# Minibinder variants against a Rhodospirillales PAS domain-containing protein

Target, a PAS domain-containing protein from Rhodospirillales: MPPSEFGSDGDQSSPDLGFVQSPKIKRIFDFWISLRGDRPFPAWTDVKLMDLYDVAPFLAVVDVEHENGAPRFRYRFCGTALVEARDQLVPADPTGRYIDEVVWPFDPAPLVGACSKAFGWRKPAFLAAGEVNESAYHLHERGFFPLGPDDGTVSHILICVDEVRAT

Starting binder: MKLKIKFTVEKKDGPLGKYNLRFEMIDESDPDDPIYYQPVDFVIKKEFEEKLEEIIEEIKEFLIELIRKGKIAVVLPDGSLKSRKV

The predicted pose of the binder on its target:
């Protein structure tokens, strides 16, 4: 049986997002659902970042390209908050680079994997990772939302990143 | 709940060097039907190296709390995610 996210016939309402803490990711999910209508996902050209100005600094978009028959994900856009969080890296702005070739302070395999899942599932994927700073423990949540033309191919993935605190 | 927590540590060298830890959590309350949680990675700055063991134990407590609140996804056999409150 497919998972409850979009796997049940006859139930295209909200999937189970109870594990997601981020209001930004929930907002992007609602936006994505509303925008797609009856299609499996919205087109990239349907996404108007001006409609998302309040969260746009925390968004990124990757192009889905193909290399030797496998998908590869290349940054098209990286929001200003995400670039600022990378200010010690070269380059800080990953636009134009592949996720697997960008410098990361952590193992990027889960990021690539989540993009691959969103691509292959043609449905949103989610990822959580932690950070310890000073005396605080933070959970960074990421949502991966497929986009593509009406022919059913996934051409882009919209990514939302949020830092959430456990209380 | 019979939560088993395994972790691995990877040290990244160089000027951006940090510790990357991966935590894998399995609820073995029913050994015939274990529940697998989504692994969670943590990044720890090199300056905290001398406290690493203490930080690992604190991360475990933090993850247990999140699991009890249903804030870490369960991974189903097909790889999809769902919530589970304990």

All structures and effects on binding described here were computed by prediction, not measured in a laboratory.

## The pairing strand and surrounding loops

Trial 1 combined the binder mutations p.Asp41Glu, p.Val43Ile and p.Phe48Asp. Asp41 and Val43 paired backbones with the target's Gly130–Val132 strand, Val43 also met target Phe106, and Phe48 lay against target Asn133 and Glu134. The predicted effect on binding was strongly detrimental. No reliable placement emerged; Asp48 may have repelled target Glu134.

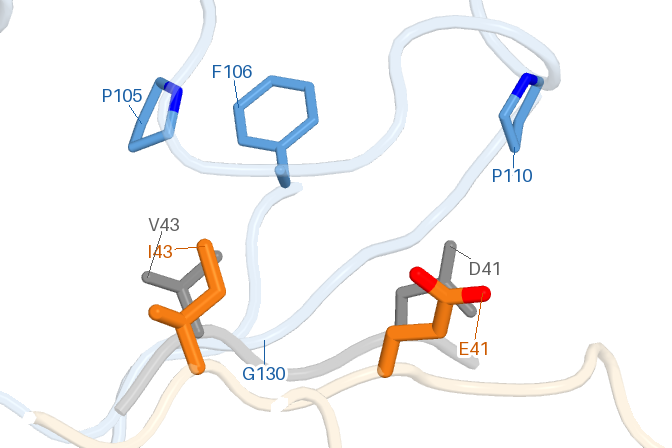
Mutations p.Val43Ile and p.Asp41Glu, old side chains gray and new orange, with target Phe106 and Gly130 in blue. Dashes in these pictures mark polar contacts in a single prediction; the text follows the consensus of the predictions, so the two can differ.

Trial 2 introduced p.Lys12Trp, p.Leu16Gln and p.Glu65Gln. Binder Lys12 hydrogen-bonded to the backbone of target Trp104, Leu16 touched target Leu89, and helical Glu65 had no lasting partner. The mutant was expected to bind far less avidly than the incumbent, still the starting design. Its position was uncertain, perhaps because tryptophan could not reproduce lysine's flexible reach.

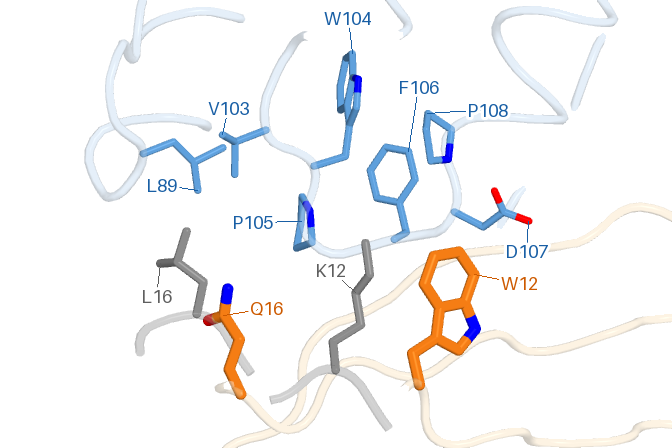
Mutations p.Lys12Trp and p.Leu16Gln, overlaid on the earlier pose, with target Leu89 and Trp104.

Trial 3 made p.Asn20Asp, p.Phe62Leu and p.Lys71Ala. The original residues touched target Phe106, Ala166 and Gln21 respectively, and Lys71 also hydrogen-bonded to target Gly18's backbone. With these mutations, the modelled complex was far weaker and lacked a dependable arrangement. Removing lysine's hydrogen-bonding amine was one possible cause.

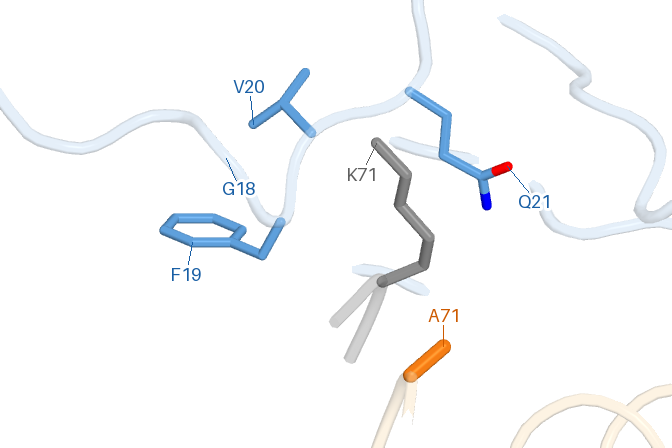
Mutation p.Lys71Ala, overlaid on the earlier pose, with target Gly18 and Gln21.

Trial 4 comprised p.Gln38Leu, p.Phe42Arg and p.Glu58Met. Binder Gln38 hydrogen-bonded to target Phe126's backbone, Phe42 covered target Gly130, and Glu58 hydrogen-bonded to target Tyr137. The variant's predicted grip loosened greatly. Its contacts were unresolved, but replacing hydrogen-bonding groups with hydrocarbon-rich side chains plausibly contributed.

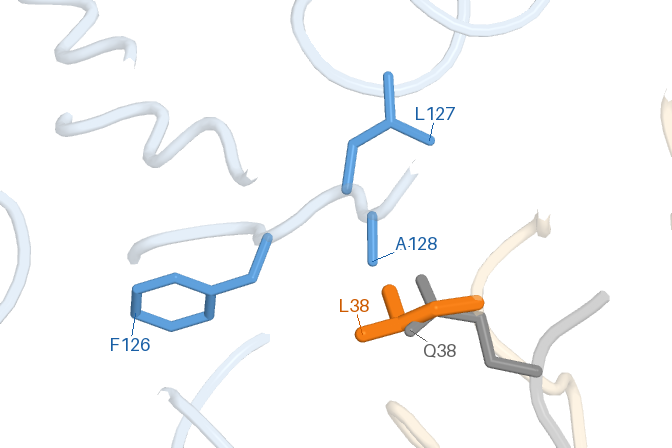
Mutation p.Gln38Leu with target Phe126, Leu127 and Ala128.

## Around the target's N-terminal loop

Trial 5 changed binder loops through p.Leu16His, p.Gly70Ser and p.Lys71Val. Leu16 met target Leu89, Gly70 grazed target Gly18 and Phe19, and Lys71 engaged target Gly18 and Gln21. The computed effect was severely detrimental, leaving no trustworthy pose. As in trial 3, losing Lys71 was a plausible but unisolated cause.

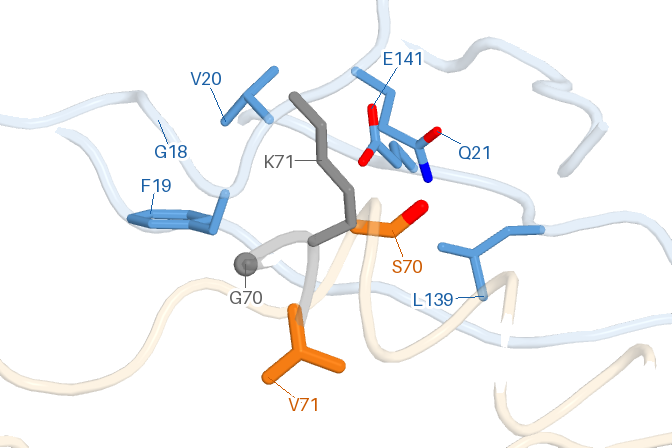
Mutations p.Lys71Val and p.Gly70Ser, overlaid on the earlier pose, with target Gly18 through Gln21.

Trial 6 made only p.Lys82Thr, at a strand residue that brushed target Phe19. The mutant was predicted to bind more avidly than the incumbent and replaced it. Thr82 lightly touched target Asp16 and Phe19. Elsewhere, binder Lys69 gained a hydrogen bond to target Thr167's backbone, while binder Ser80 left target Pro3. Threonine's preference for strands may have helped, since its own contacts explained little.

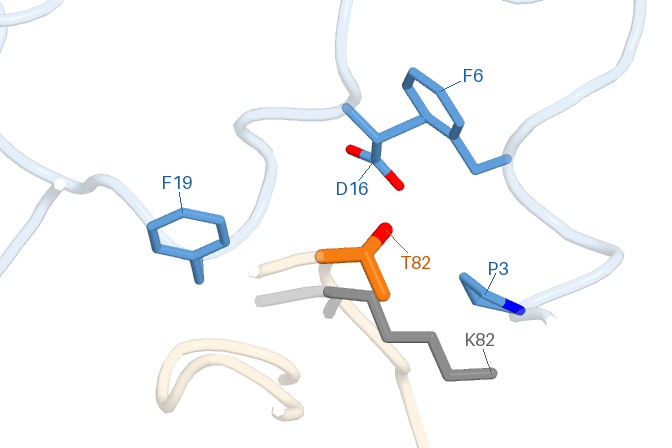
Mutation p.Lys82Thr with target Asp16 and Phe19.

## The binder's sheet and helix

Trial 7 applied p.Arg22Trp, p.Ile59Phe and p.Thr82Leu. Binder Arg22 formed a salt bridge with target Asp107, helical Ile59 rested against target Val132 and Tyr137, and Thr82 skimmed target Asp16 and Phe19. With these changes, the predicted complex was much weaker and its geometry unsettled. Losing the salt bridge probably contributed.

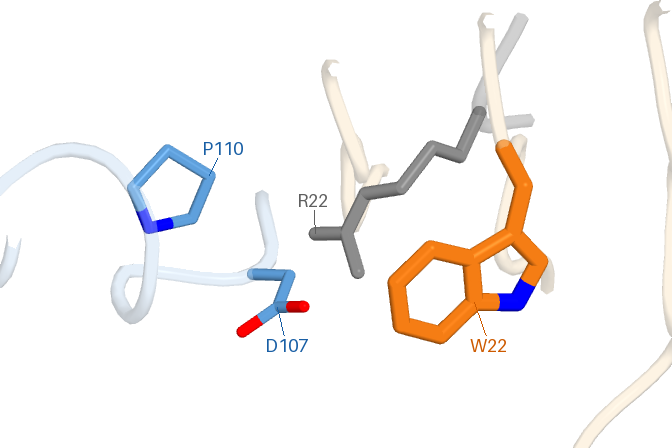
Mutation p.Arg22Trp, overlaid on the earlier pose, with target Asp107 and Pro110.

Trial 8 combined p.Ile59His, p.Leu66Phe and p.Lys71Asp. Binder Ile59 contacted target Val132 and Tyr137, Leu66 grazed target Gln21 and Leu139, and Lys71 engaged target Gly18 and Gln21. The modelled grip loosened sharply, with no convincing placement. Polar histidine may have suited the hydrophobic contact poorly, and aspartate could not donate lysine's hydrogen bond.

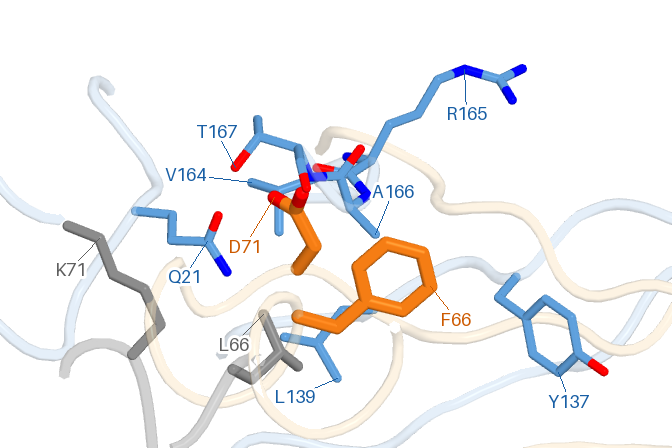
Mutations p.Lys71Asp and p.Leu66Phe, overlaid on the earlier pose, with target Gln21 and Leu139.

Trial 9 tested p.Val40Arg alone, where the pairing strand sat against target Ala129. The predicted effect was strongly detrimental. The variant could not be placed reliably, suggesting that a long, charged side chain did not fit where the strands met.

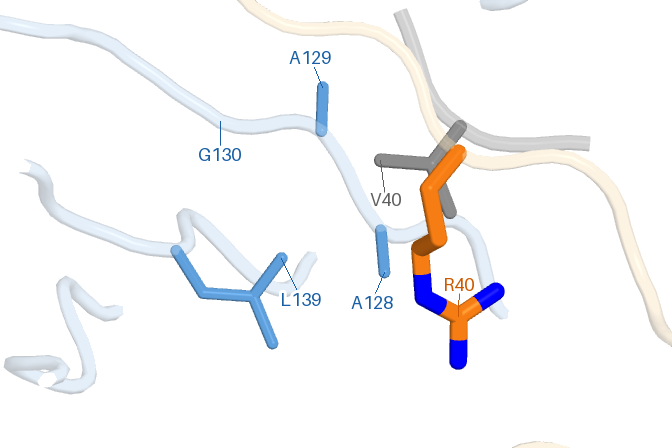
Mutation p.Val40Arg with target Ala129 and Leu139.

Trial 10 introduced p.Lys45Arg, p.Ala73Leu and p.Leu81Val. Binder Lys45 brushed target Asn133, Ala73 and Leu81 met target Phe19, and Leu81 also reached target Phe126. The mutant was expected to bind far less avidly than the incumbent. Its contacts stayed uncertain, though resizing the side chains around target Phe19 may have spoiled their fit.

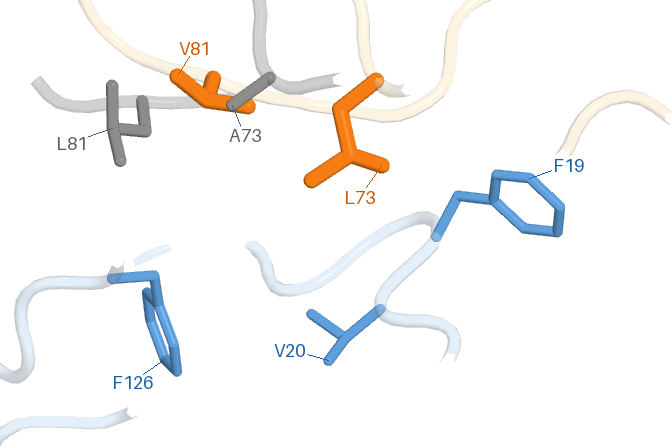
Mutations p.Ala73Leu and p.Leu81Val with target Phe19 and Phe126.

## The target's Asp107 loop and the interface rim

Trial 11 made p.Arg22Leu, p.Asp41Leu and p.Thr82Leu. Binder Arg22 bridged to target Asp107, Asp41 lay near that same acid while pairing with target Gly130, and Thr82 grazed target Asp16 and Phe19. With the leucines introduced, the computed complex was far weaker and poorly defined. Any relief of repulsion between the acids apparently failed to offset the losses.

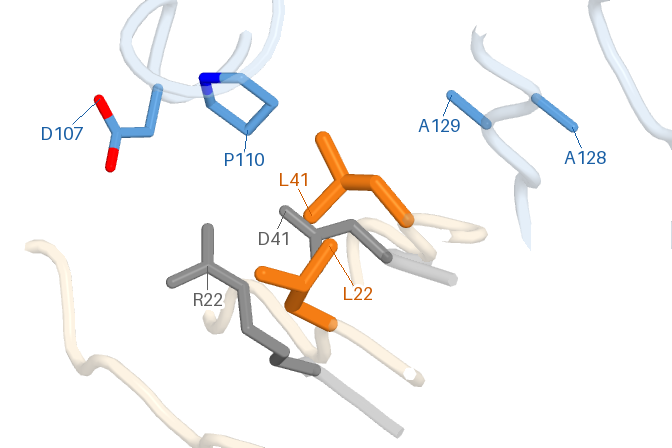
Mutations p.Asp41Leu and p.Arg22Leu with target Asp107 and Ala129.

Trial 12 isolated p.Arg22Trp, replacing the salt-bridge partner of target Asp107. The predicted grip loosened greatly, and no pose was dependable. Tryptophan alone thus sufficed for a loss like trial 7's. Together with trial 11, this suggested a need for positive charge here, although bulk could also have mattered.

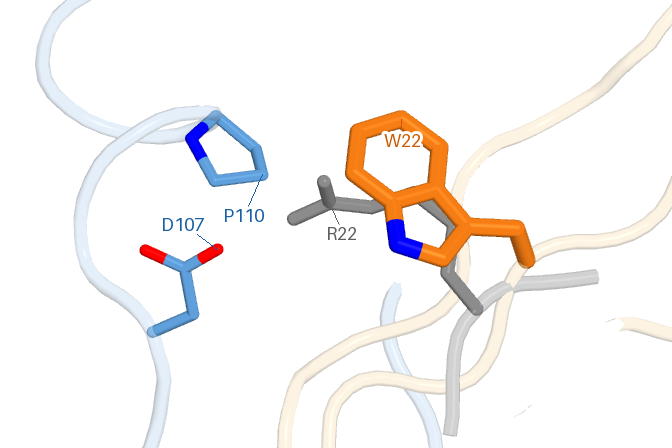
Mutation p.Arg22Trp, overlaid on the earlier pose, with target Asp107 and Pro110.

Trial 13 made p.Lys12Gln. In the incumbent, this lysine only skimmed target Trp104, Pro105 and Phe106. The modelled effect was severely detrimental, with no settled arrangement. Such faint contacts did not explain the result; longer-range attraction to target Asp107 was one possibility.

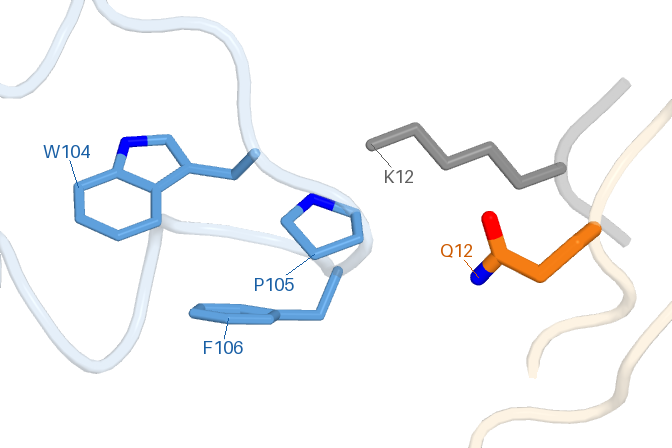
Mutation p.Lys12Gln with target Trp104, Pro105 and Phe106.

Trial 14 combined p.Gly14Leu, p.Val43Thr and p.Phe62Ile. Binder Gly14 had no persistent contact, Val43 touched target Phe106 and paired with target Gly130 and Val132, and Phe62 lay against target Tyr137 and Ala166. The mutant was predicted to bind far more avidly and became the incumbent.

Leu14 settled against target Phe106 and Asp107, Thr43 kept valine's contacts, and Ile62 additionally reached target Thr167. Binder Lys12 gained a salt bridge with target Asp107, while binder Leu16 and Asn20 met target Pro105 and Asp107 respectively. Binder Val40, Ile59 and Lys69 lost their respective contacts with target Ala129, Val132 and Thr167. Leucine may have filled space left empty by glycine, but no mutation was tested separately.

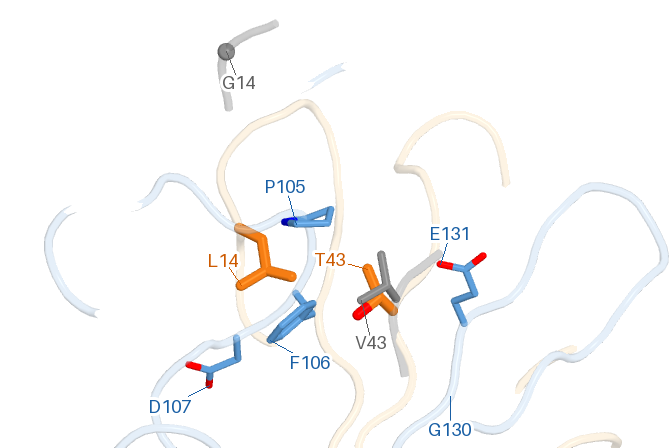
Mutations p.Val43Thr and p.Gly14Leu with target Phe106, Asp107 and Gly130.

Trial 15 introduced p.Asp78Leu in a binder loop that just reached target Trp121. With this mutation, the predicted complex was much weaker and had no reliable pose. That marginal contact offered little explanation; aspartate may have stabilized the binder's own turn.

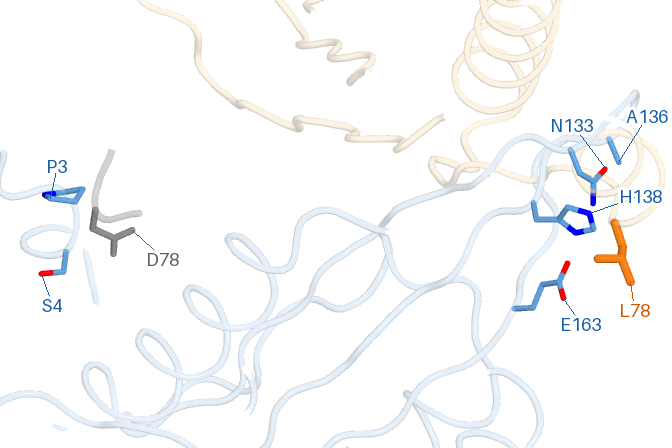
Mutation p.Asp78Leu, overlaid on the earlier pose, with target Pro3, Ser4 and His138.

## The whole interface

The best design, from trial 14, carried p.Gly14Leu, p.Val43Thr, p.Phe62Ile and p.Lys82Thr, and was predicted to bind far better than the start.

Its sequence: MKLKIKFTVEKKDLPLGKYNLRFEMIDESDPDDPIYYQPVDFTIKKEFEEKLEEIIEEIKEILIELIRKGKIAVVLPDGSLTSRKV

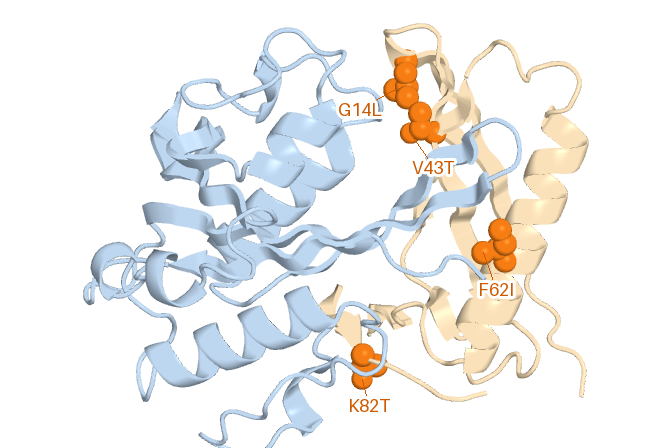
The final complex, target pale blue and binder pale orange, with side chains differing from the start as orange spheres.

The predictions favored a binder strand pairing with target Gly130 and Val132 through positions 41 and 43, alongside compact Val40 and hydrophobic Phe42 and Ile44. At the target's Pro105–Asp107 loop, they favored positive binder residues at 12 and 22 and leucines at 14 and 16. The binder helix covered target Val132, Tyr137 and Ala166 with isoleucines at 55, 59 and 62, while small Ala73 and aliphatic Leu81 accommodated target Phe19. Binder Gln38, Glu58 and Lys71 supplied hydrogen bonds, and threonine was preferred to lysine at 82.

Single mutations argued against arginine at binder position 40, tryptophan at 22, glutamine at 12 and leucine at 78. Combined mutations suggested, less firmly, avoiding an acid at 48, rings at 59, extra bulk at 73 and the removal of Lys71.